# Fitting a nanobody to FlgN

The target is the flagellar biosynthesis protein FlgN from Natroniella, possibly just one domain of it.

Target sequence: MLKSEEEKIEQLKKQVDLYQELVELVEEEQELLKQGQQTVELKDEQREIRDEIAGIDLKFNLSQGDKLKLMAQSDDEKLKQLKPTLQKLYDLEKENQELVTSD

Starting nanobody: EVQLQASGGGLVQAGGSLRLSCAASRSISDLFHVGWYRQAPGKQRELVASIDFLGNTYYPDSVKGRFAISRDNAENTVYLQMNSLKPEDTAVYYCNTLDEGLDDFWGQGTQVTVSS

Folding the sequences together gives this model.
């Protein structure tokens, strides 16, 4: 494994942790939405995490496909969580969009 | 499957502006992430703008304040507005997204050439 790929893998592992933290906040947002409560502070917390995630993508020129390729090339247990975590995040965001959208 | 069609490139003088379009074959409101990338000859592809599902946008320092990504869900199109263009911005520009299966798809490139 090339040394530059090892650095990208370490940053991607950090990014998986950030995505997992984001999932928790988006789940909390969903509960507030179901209760008709405001979500502003929770969305501010999410934005800070999204900014940090994006910062890694920008610094290392990572496309989303690059991340999935790096995941497939690694035996790291944290990296194996990338795809299911992204899928969970996508599903939650779609569900929350539906909660705020009128029929 | 997502089909992407990038357009709007061309020749422009330094200091000028261009707007690139990336038309999707399906609703862009379902896309998790859309990104604009560029590649100059002999260089690696680099990320120049992205927009997430919620509409948050991100840029590298080299284009921040000059480039703006936006989307129009009614037209299934993502735009890249490029202002204050420099010769260093000369490249082929591509758009990219993930589908629901987390496979990435790339549009055809559109050439942007900035003359001094």
């Amino acid at each position: 494994m090339l040394k530059s790929e090892e650095e990208k893998i370490e940053q991607l592992k950090k990014q998986v942790d950030l995505y997992q933290e984001l999932v928790e906040l988006v789940e909390e947002e969903q509960e507030l939405l179901k209760q008709g409560q405001q979500t502003v502070e929770l969305k501010d917390e999410q934005r800070e995490i999204r900014d940090e995630i994006a910062g890694i993508d920008l610094k290392f020129n990572l496309s989303q496909g690059d991340k999935l390729k790096l995941m497939a090339q690694s035996d790291d247990e944290k990296l194996k969580q990338l795809k299911p975590t992204l899928q969970k995040l996508y599903d939650l965001e779609k569900e929350n969009q539906e909660l705020v959208t009128s029929d | 499957e997502v089909q992407l069609q990038a357009s709007g490139g061309g020749l422009v003088q330094a200091g000028g502006s261009l707007r690139l379009s990336c038309a999707a074959s399906r609703s862009i409101s379902d896309l998790f992430h859309v990104g604009w990338y560029r590649q100059a000859p002999g260089k690696q592809r680099e990320l120049v703008a992205s927009i997430d599902f919620l509409g948050n946008t991100y840029y590298p320092d080299s284009v921040k304040g000059r480039f703006a990504i936006s989307r129009d869900n009614a037209e299934n199109t993502v735009y890249l507005q490029m202002n204050s263009l420099k010769p260093e911005d000369t490249a082929v520009y591509y758009c990219n997204t993930l589908d629901e299966g987390l496979d990435d798809f790339w549009g055809q490139g559109t050439q942007v050439t900035v003359s001094s």

Nothing here is measured in a lab: every structure and every outcome is a computed prediction. Numbering runs sequentially along each chain, without an antibody scheme, and residues belong to the nanobody unless marked as the target's.

The starting design meets the target with all three CDR loops and part of its framework. Phe32 in CDR1, Phe53 in CDR2 and Leu102 in CDR3 lie along the target's helical stretch from Lys83 to Gln97. Leu54 and Tyr58 reach another target helix, around Arg50 to Ala54. Framework residues Tyr37, Leu47 and Trp106 cover that helix's end and the following loop, from Asp57 to Ser63 of the target.

## Design 1: position 32

The first replacement is valine in place of Phe32, whose ring rests against the target's Leu86, Leu89 and Tyr90. Predicted affinity improves, and this becomes the running best.

Valine keeps only the contact with target Tyr90. Elsewhere, Tyr37 gains a hydrogen bond to the backbone of target Leu62, and Leu54 moves from target Arg50 to Glu93. The gain may come from this resettling, since the local contacts alone do not explain it.

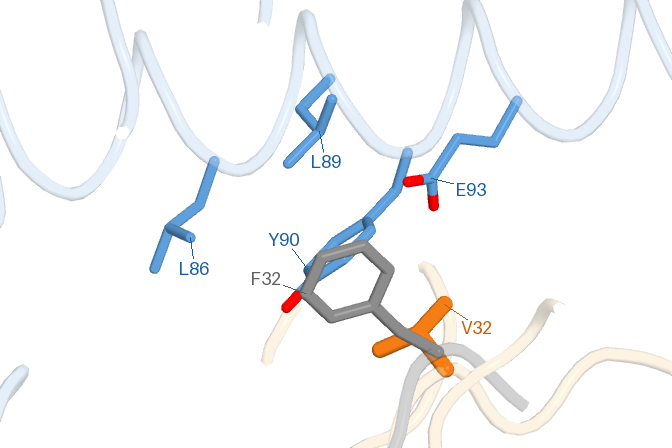
Valine (orange) in place of Phe32 (gray), with the target's Leu86, Leu89, Tyr90 and Glu93 in blue. Only one of the repeated predictions is pictured each time, with dashes for its possible hydrogen bonds; only those that persist from model to model count as bonds in the text.

## Design 2: position 59

Leucine goes in place of Tyr59, a CDR2 residue that only grazes target Leu58. The variant and the running best are predicted to bind about equally, so Tyr59 stays.

Leucine is just as peripheral, which probably explains the tolerance. Tyr37 loses its new hydrogen bond, Leu98 reaches target Leu68, and Asp104 nears the like-charged target Asp66, with little net effect.

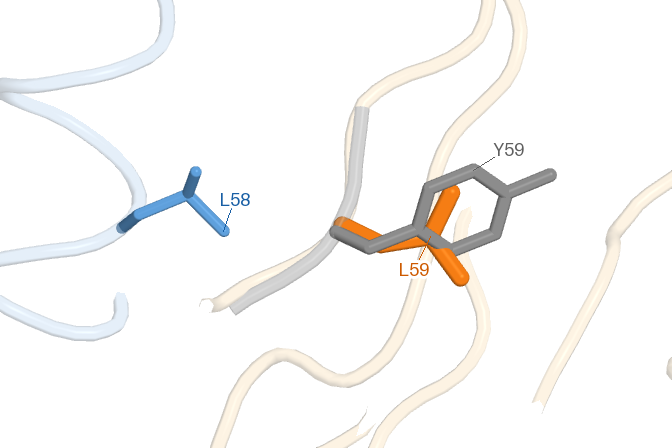
Leucine in place of Tyr59, beside target Leu58.

## Design 3: position 104

This design has tryptophan in place of Asp104, which sits in CDR3 against target Gly65. For predicted binding, the replacement is strongly detrimental, and it is dropped.

No reliable pose emerges, so there are no new contacts to read. Glycine lets a neighbor approach the backbone closely, and a large indole ring may simply not fit there.

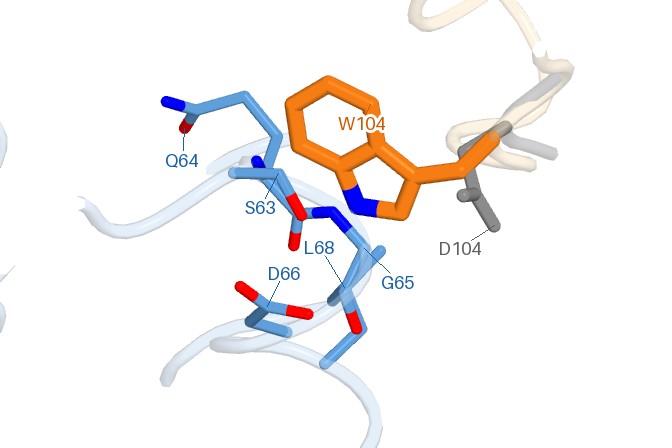
Tryptophan in place of Asp104, laid onto the earlier pose, with target residues Ser63 to Asp66 and Leu68.

## Design 4: position 104

Next comes lysine in place of Asp104, reversing the charge next to target Gly65. Predicted affinity falls sharply, and aspartate stays.

Again the binder has no dependable placement. A positive charge might seem attractive near target Asp66, but lysine and tryptophan together suggest that this spot needs something short, perhaps aspartate specifically.

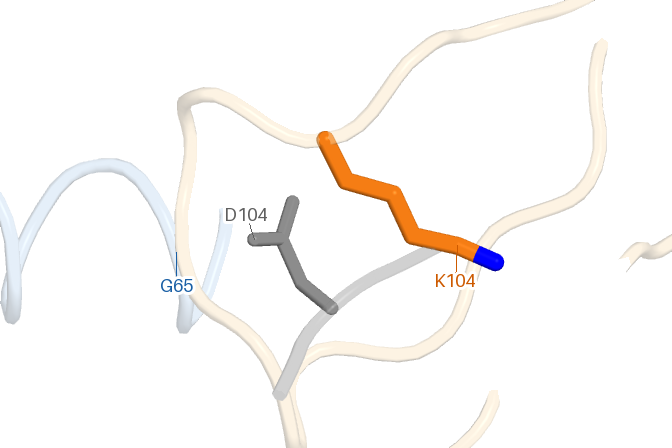
Lysine in place of Asp104, laid onto the earlier pose near target Gly65.

## Design 5: positions 30, 56 and 58

Three replacements arrive together: serine in place of Asp30, tyrosine in place of Asn56 and aspartate in place of Tyr58. Asp30 forms a salt bridge with target Lys94, Asn56 hydrogen-bonds to target Arg47, and Tyr58 lies over target Asp51 and Ala54. The variant is predicted to bind far more weakly than the running best and is set aside.

Ser30 holds no stable contact, Tyr56 leans on target Arg47 and Arg50, and Asp58 brings a negative charge close to target Asp51. Repulsion and the lost salt bridge are plausible costs, but their shares cannot be separated.

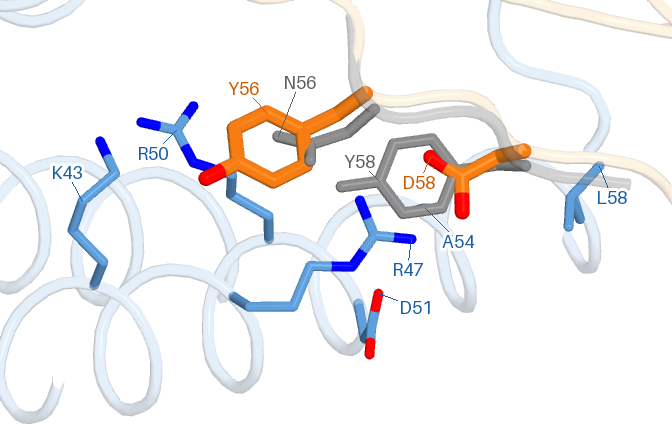
Aspartate in place of Tyr58 and tyrosine in place of Asn56, with target residues including Arg47, Arg50, Asp51 and Ala54.

## Design 6: position 32

Here serine stands in place of Val32, which touches target Tyr90. The replacement is detrimental to predicted binding, so valine remains.

Serine still reaches the target tyrosine, and the backbone of Asp30 gains a hydrogen bond to it, while Tyr37 loses its own. A small hydroxyl side chain probably offers the aromatic ring too little nonpolar surface.

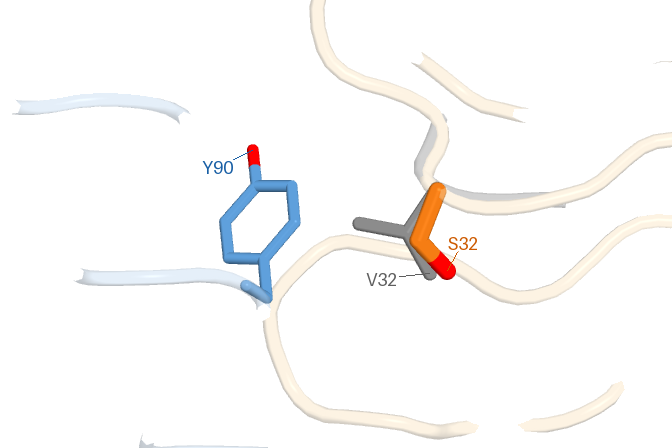
Serine in place of Val32, next to target Tyr90.

## Design 7: position 53

Valine is tried in place of Phe53, whose ring spans the target's Glu93, Lys94 and Gln97. Predicted affinity worsens greatly, and the running best is unchanged.

Val53 makes only a backbone hydrogen bond to target Gln97, and Tyr37 and Leu47 each lose a contact. Valine apparently gives up the ring's coverage without offering these polar neighbors a side-chain hydrogen bond in return.

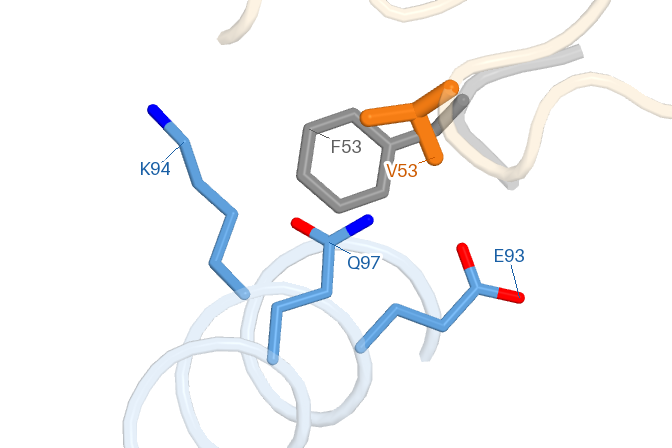
Valine in place of Phe53, with target Glu93, Lys94 and Gln97.

## Design 8: position 54

This design puts valine in place of Leu54, currently against target Glu93. The variant is predicted to bind more tightly and becomes the running best.

Val54 settles against target Arg50, and Tyr58 gains a hydrogen bond to target Asp51. The shorter side chain may let CDR2 sit more snugly on that helix.

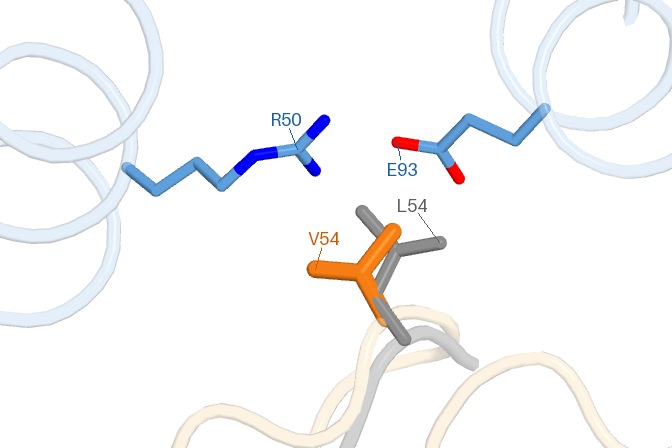
Valine in place of Leu54, with target Arg50 and Glu93.

## Design 9: position 32

Tyrosine goes in place of Val32, the neighbor of target Tyr90. For predicted binding this is essentially neutral, and valine is kept.

Tyr32 touches the same target residue. Evidently a ring can fit here, so the earlier gain over phenylalanine is unlikely to be a simple matter of size.

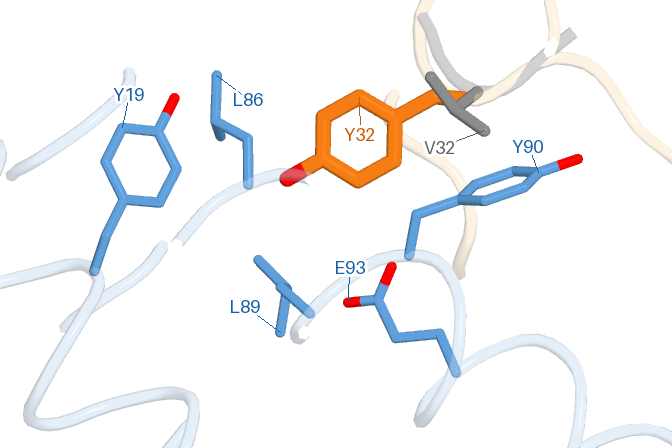
Tyrosine in place of Val32, with target Tyr19, Leu86, Leu89, Tyr90 and Glu93.

## Design 10: positions 33, 53 and 101

This design combines tyrosine in place of His33, alanine in place of Phe53 and glutamine in place of Gly101. His33 touches target Gln64, Phe53 covers target Glu93, Lys94 and Gln97, and Gly101 skims target Gln87. Predicted affinity worsens, and none of the three is kept.

Tyr33 and Gln101 reproduce the old contacts, whereas Ala53 hardly reaches target Glu93. That uncompensated loss is the likeliest cause, though it is not tested alone.

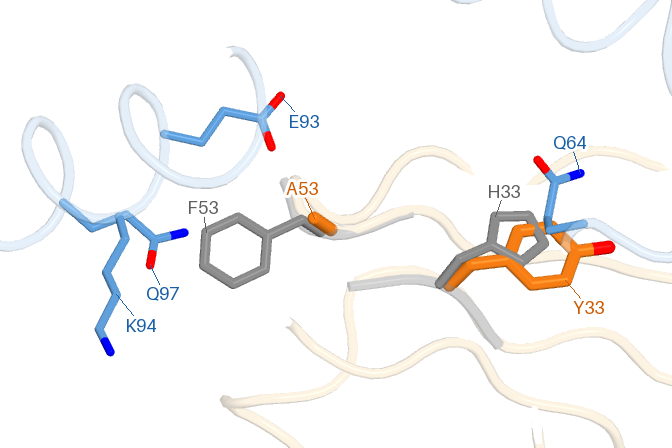
Alanine in place of Phe53 and tyrosine in place of His33, with target Gln64, Glu93, Lys94 and Gln97.

## Design 11: positions 53, 100 and 101

Now serine goes in place of Phe53, histidine in place of Glu100 and threonine in place of Gly101. Phe53 has the same three target neighbors, and Gly101 again skims target Gln87. Glu100 has a salt bridge to target Lys94 and a backbone hydrogen bond to target Gln87. The variant is predicted to bind more tightly than the running best, and all three replacements carry forward.

Ser53 hydrogen-bonds to target Arg50 and Glu93, linking two helices, and touches target Tyr90. His100 keeps the backbone bond without the salt bridge, and Thr101 stays marginal. Serine's hydroxyl may supply what valine and alanine could not, but the credit belongs to the trio.

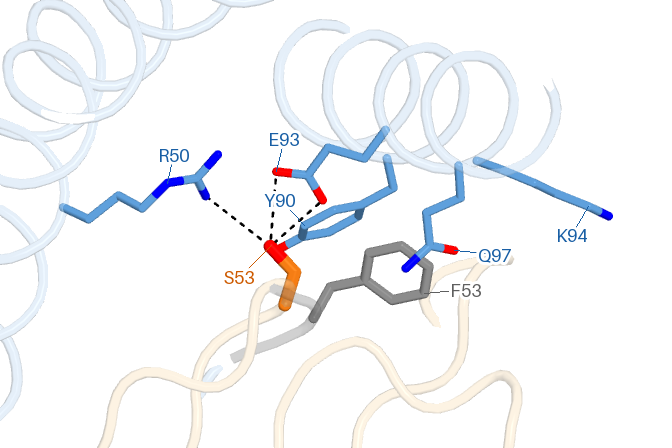
Serine in place of Phe53, with target Arg50, Tyr90, Glu93, Lys94 and Gln97.

## Design 12: positions 32, 56 and 102

The replacements are methionine in place of Val32, glutamate in place of Asn56 and glutamine in place of Leu102. Val32 touches target Tyr90, Asn56 bonds to target Arg47, and Leu102 nestles among target Lys83, Leu86, Gln87 and Tyr90. Together they are strongly detrimental to predicted binding and are discarded.

The pose shifts. Met32 adds target Leu89 and Glu56 forms a salt bridge with target Arg47, but Gln102 leaves its site and only brushes target Gln64 and Leu68. Losing a hydrophobic anchor could outweigh those gains, although no single replacement is isolated.

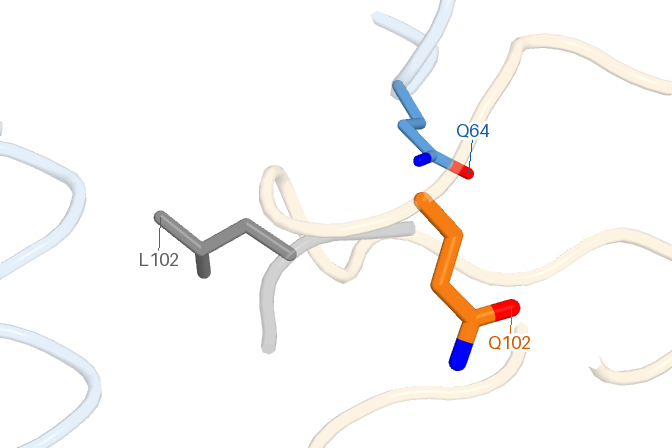
Glutamine in place of Leu102 near target Gln64, with the old binder laid onto the new pose.

## Design 13: position 52

Histidine is placed in CDR2 instead of Asp52, which makes only slight contact with target Arg50. Predicted affinity drops steeply, so aspartate stays.

His52 presses against target Tyr90, Val54 reaches target Glu93, Tyr37 loses hold of target Leu62, and Arg45 loses a salt bridge with target Asp66. The ring may nudge the whole binder out of register, so a residue with little direct contact can still matter.

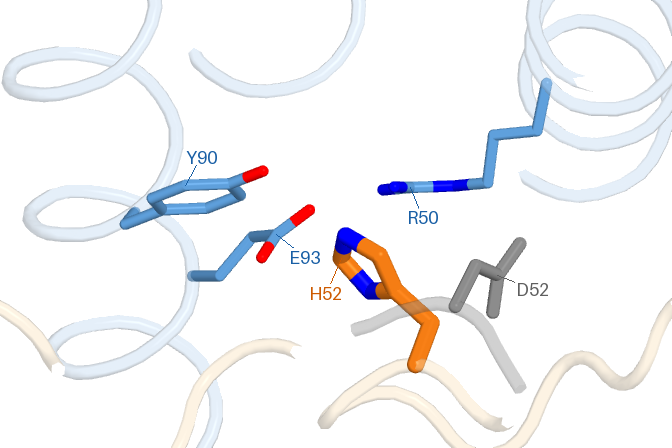
Histidine in place of Asp52, with target Arg50, Tyr90 and Glu93.

## Design 14: position 102

This design has phenylalanine in place of Leu102, which contacts target Lys83, Leu86, Gln87 and Tyr90. The variant is predicted to bind more weakly than the running best, and leucine remains.

Phe102 keeps the first three neighbors, while His100 takes up target Tyr90. Tyr37 and Leu47 lose contacts with the target loop. Shape seems to count here as well as hydrophobicity.

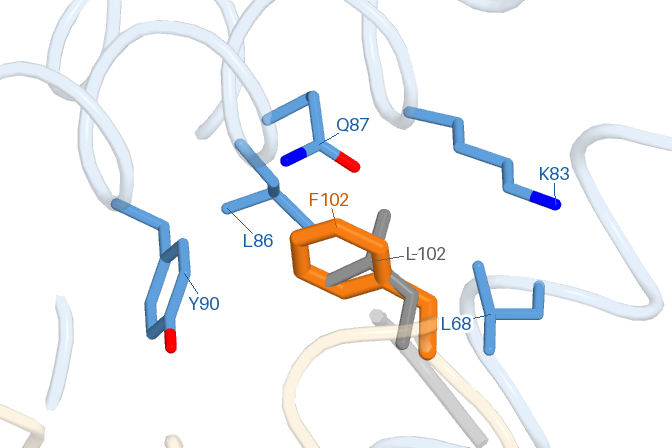
Phenylalanine in place of Leu102, with target Leu68, Lys83, Leu86, Gln87 and Tyr90.

## Design 15: position 59

Phenylalanine goes in place of Tyr59, at the fringe of target Leu58. The effect on predicted binding is about neutral, and tyrosine is kept.

The contact remains faint. As with leucine, this side chain appears to contribute little to the interface.

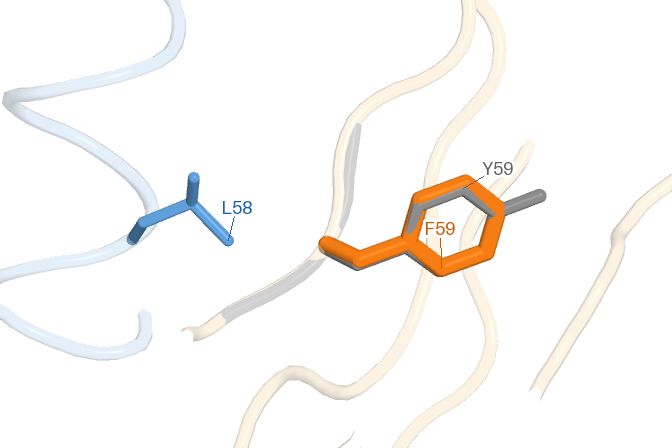
Phenylalanine in place of Tyr59, beside target Leu58.

## Design 16: positions 54, 56 and 98

This design has leucine in place of Val54, serine in place of Asn56 and glutamate in place of Leu98. The old residues contact target Arg50, Arg47 and Gln64, respectively. Predicted affinity is much worse, and the set is dropped.

Leu54 still touches target Arg50, Ser56 loses the hydrogen bond to target Arg47, and Glu98 bonds to the backbone of target Gln64. His33 and Tyr37 lose contacts nearby. Undoing the valine and enclosing a charge could both contribute, but neither is isolated here.

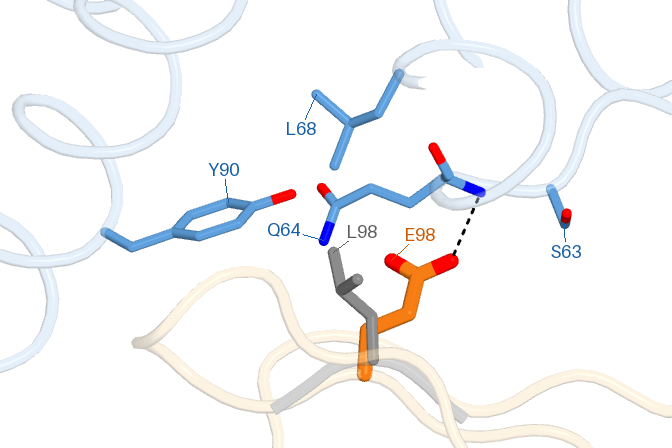
Glutamate in place of Leu98, with target Ser63, Gln64, Leu68 and Tyr90.

## What this target wants

The best design overall is design 11, which carries Val32, Ser53, Val54, His100 and Thr101. Its interface is confidently modelled, and it is predicted to bind far better than the start.

Final nanobody: EVQLQASGGGLVQAGGSLRLSCAASRSISDLVHVGWYRQAPGKQRELVASIDSVGNTYYPDSVKGRFAISRDNAENTVYLQMNSLKPEDTAVYYCNTLDHTLDDFWGQGTQVTVSS

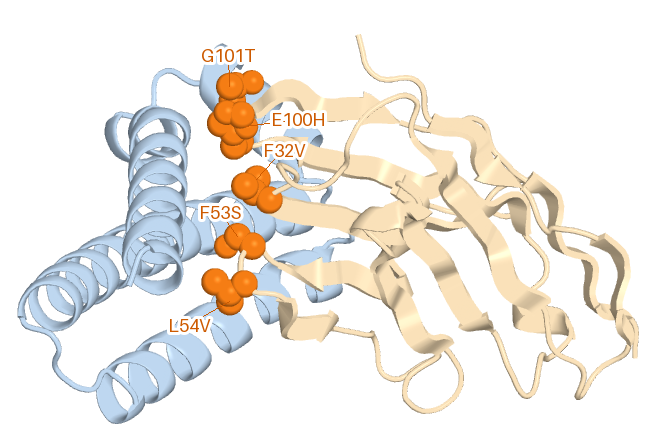
The final complex, with the target pale blue, the binder pale orange and the side chains that differ from the start as orange spheres.

Around target Leu86 and Tyr90, the predictions favor leucine at binder position 102, and valine or tyrosine at 32 over serine or phenylalanine. Between target Arg50 and Glu93, they favor valine at 54 and a hydrogen-bonding serine at 53, the latter tested only alongside His100 and Thr101. They also favor keeping Asp52, and probably Asn56 and Tyr58 as partners for target Arg47 and Asp51.

At the target's loop and the helix after it, the favored design holds Asp104 against the backbone of target Gly65, with His33 and Leu98 on target Gln64. Its framework supplies Tyr37, Arg45, Leu47 and Trp106, none of them varied. Position 59 tolerates both leucine and phenylalanine.

The predictions argue against long or bulky side chains at 104, histidine at 52, valine at 53 and phenylalanine at 102. Less certainly, since these come in combinations, they disfavor a polar residue at 102 and an acid facing target Asp51.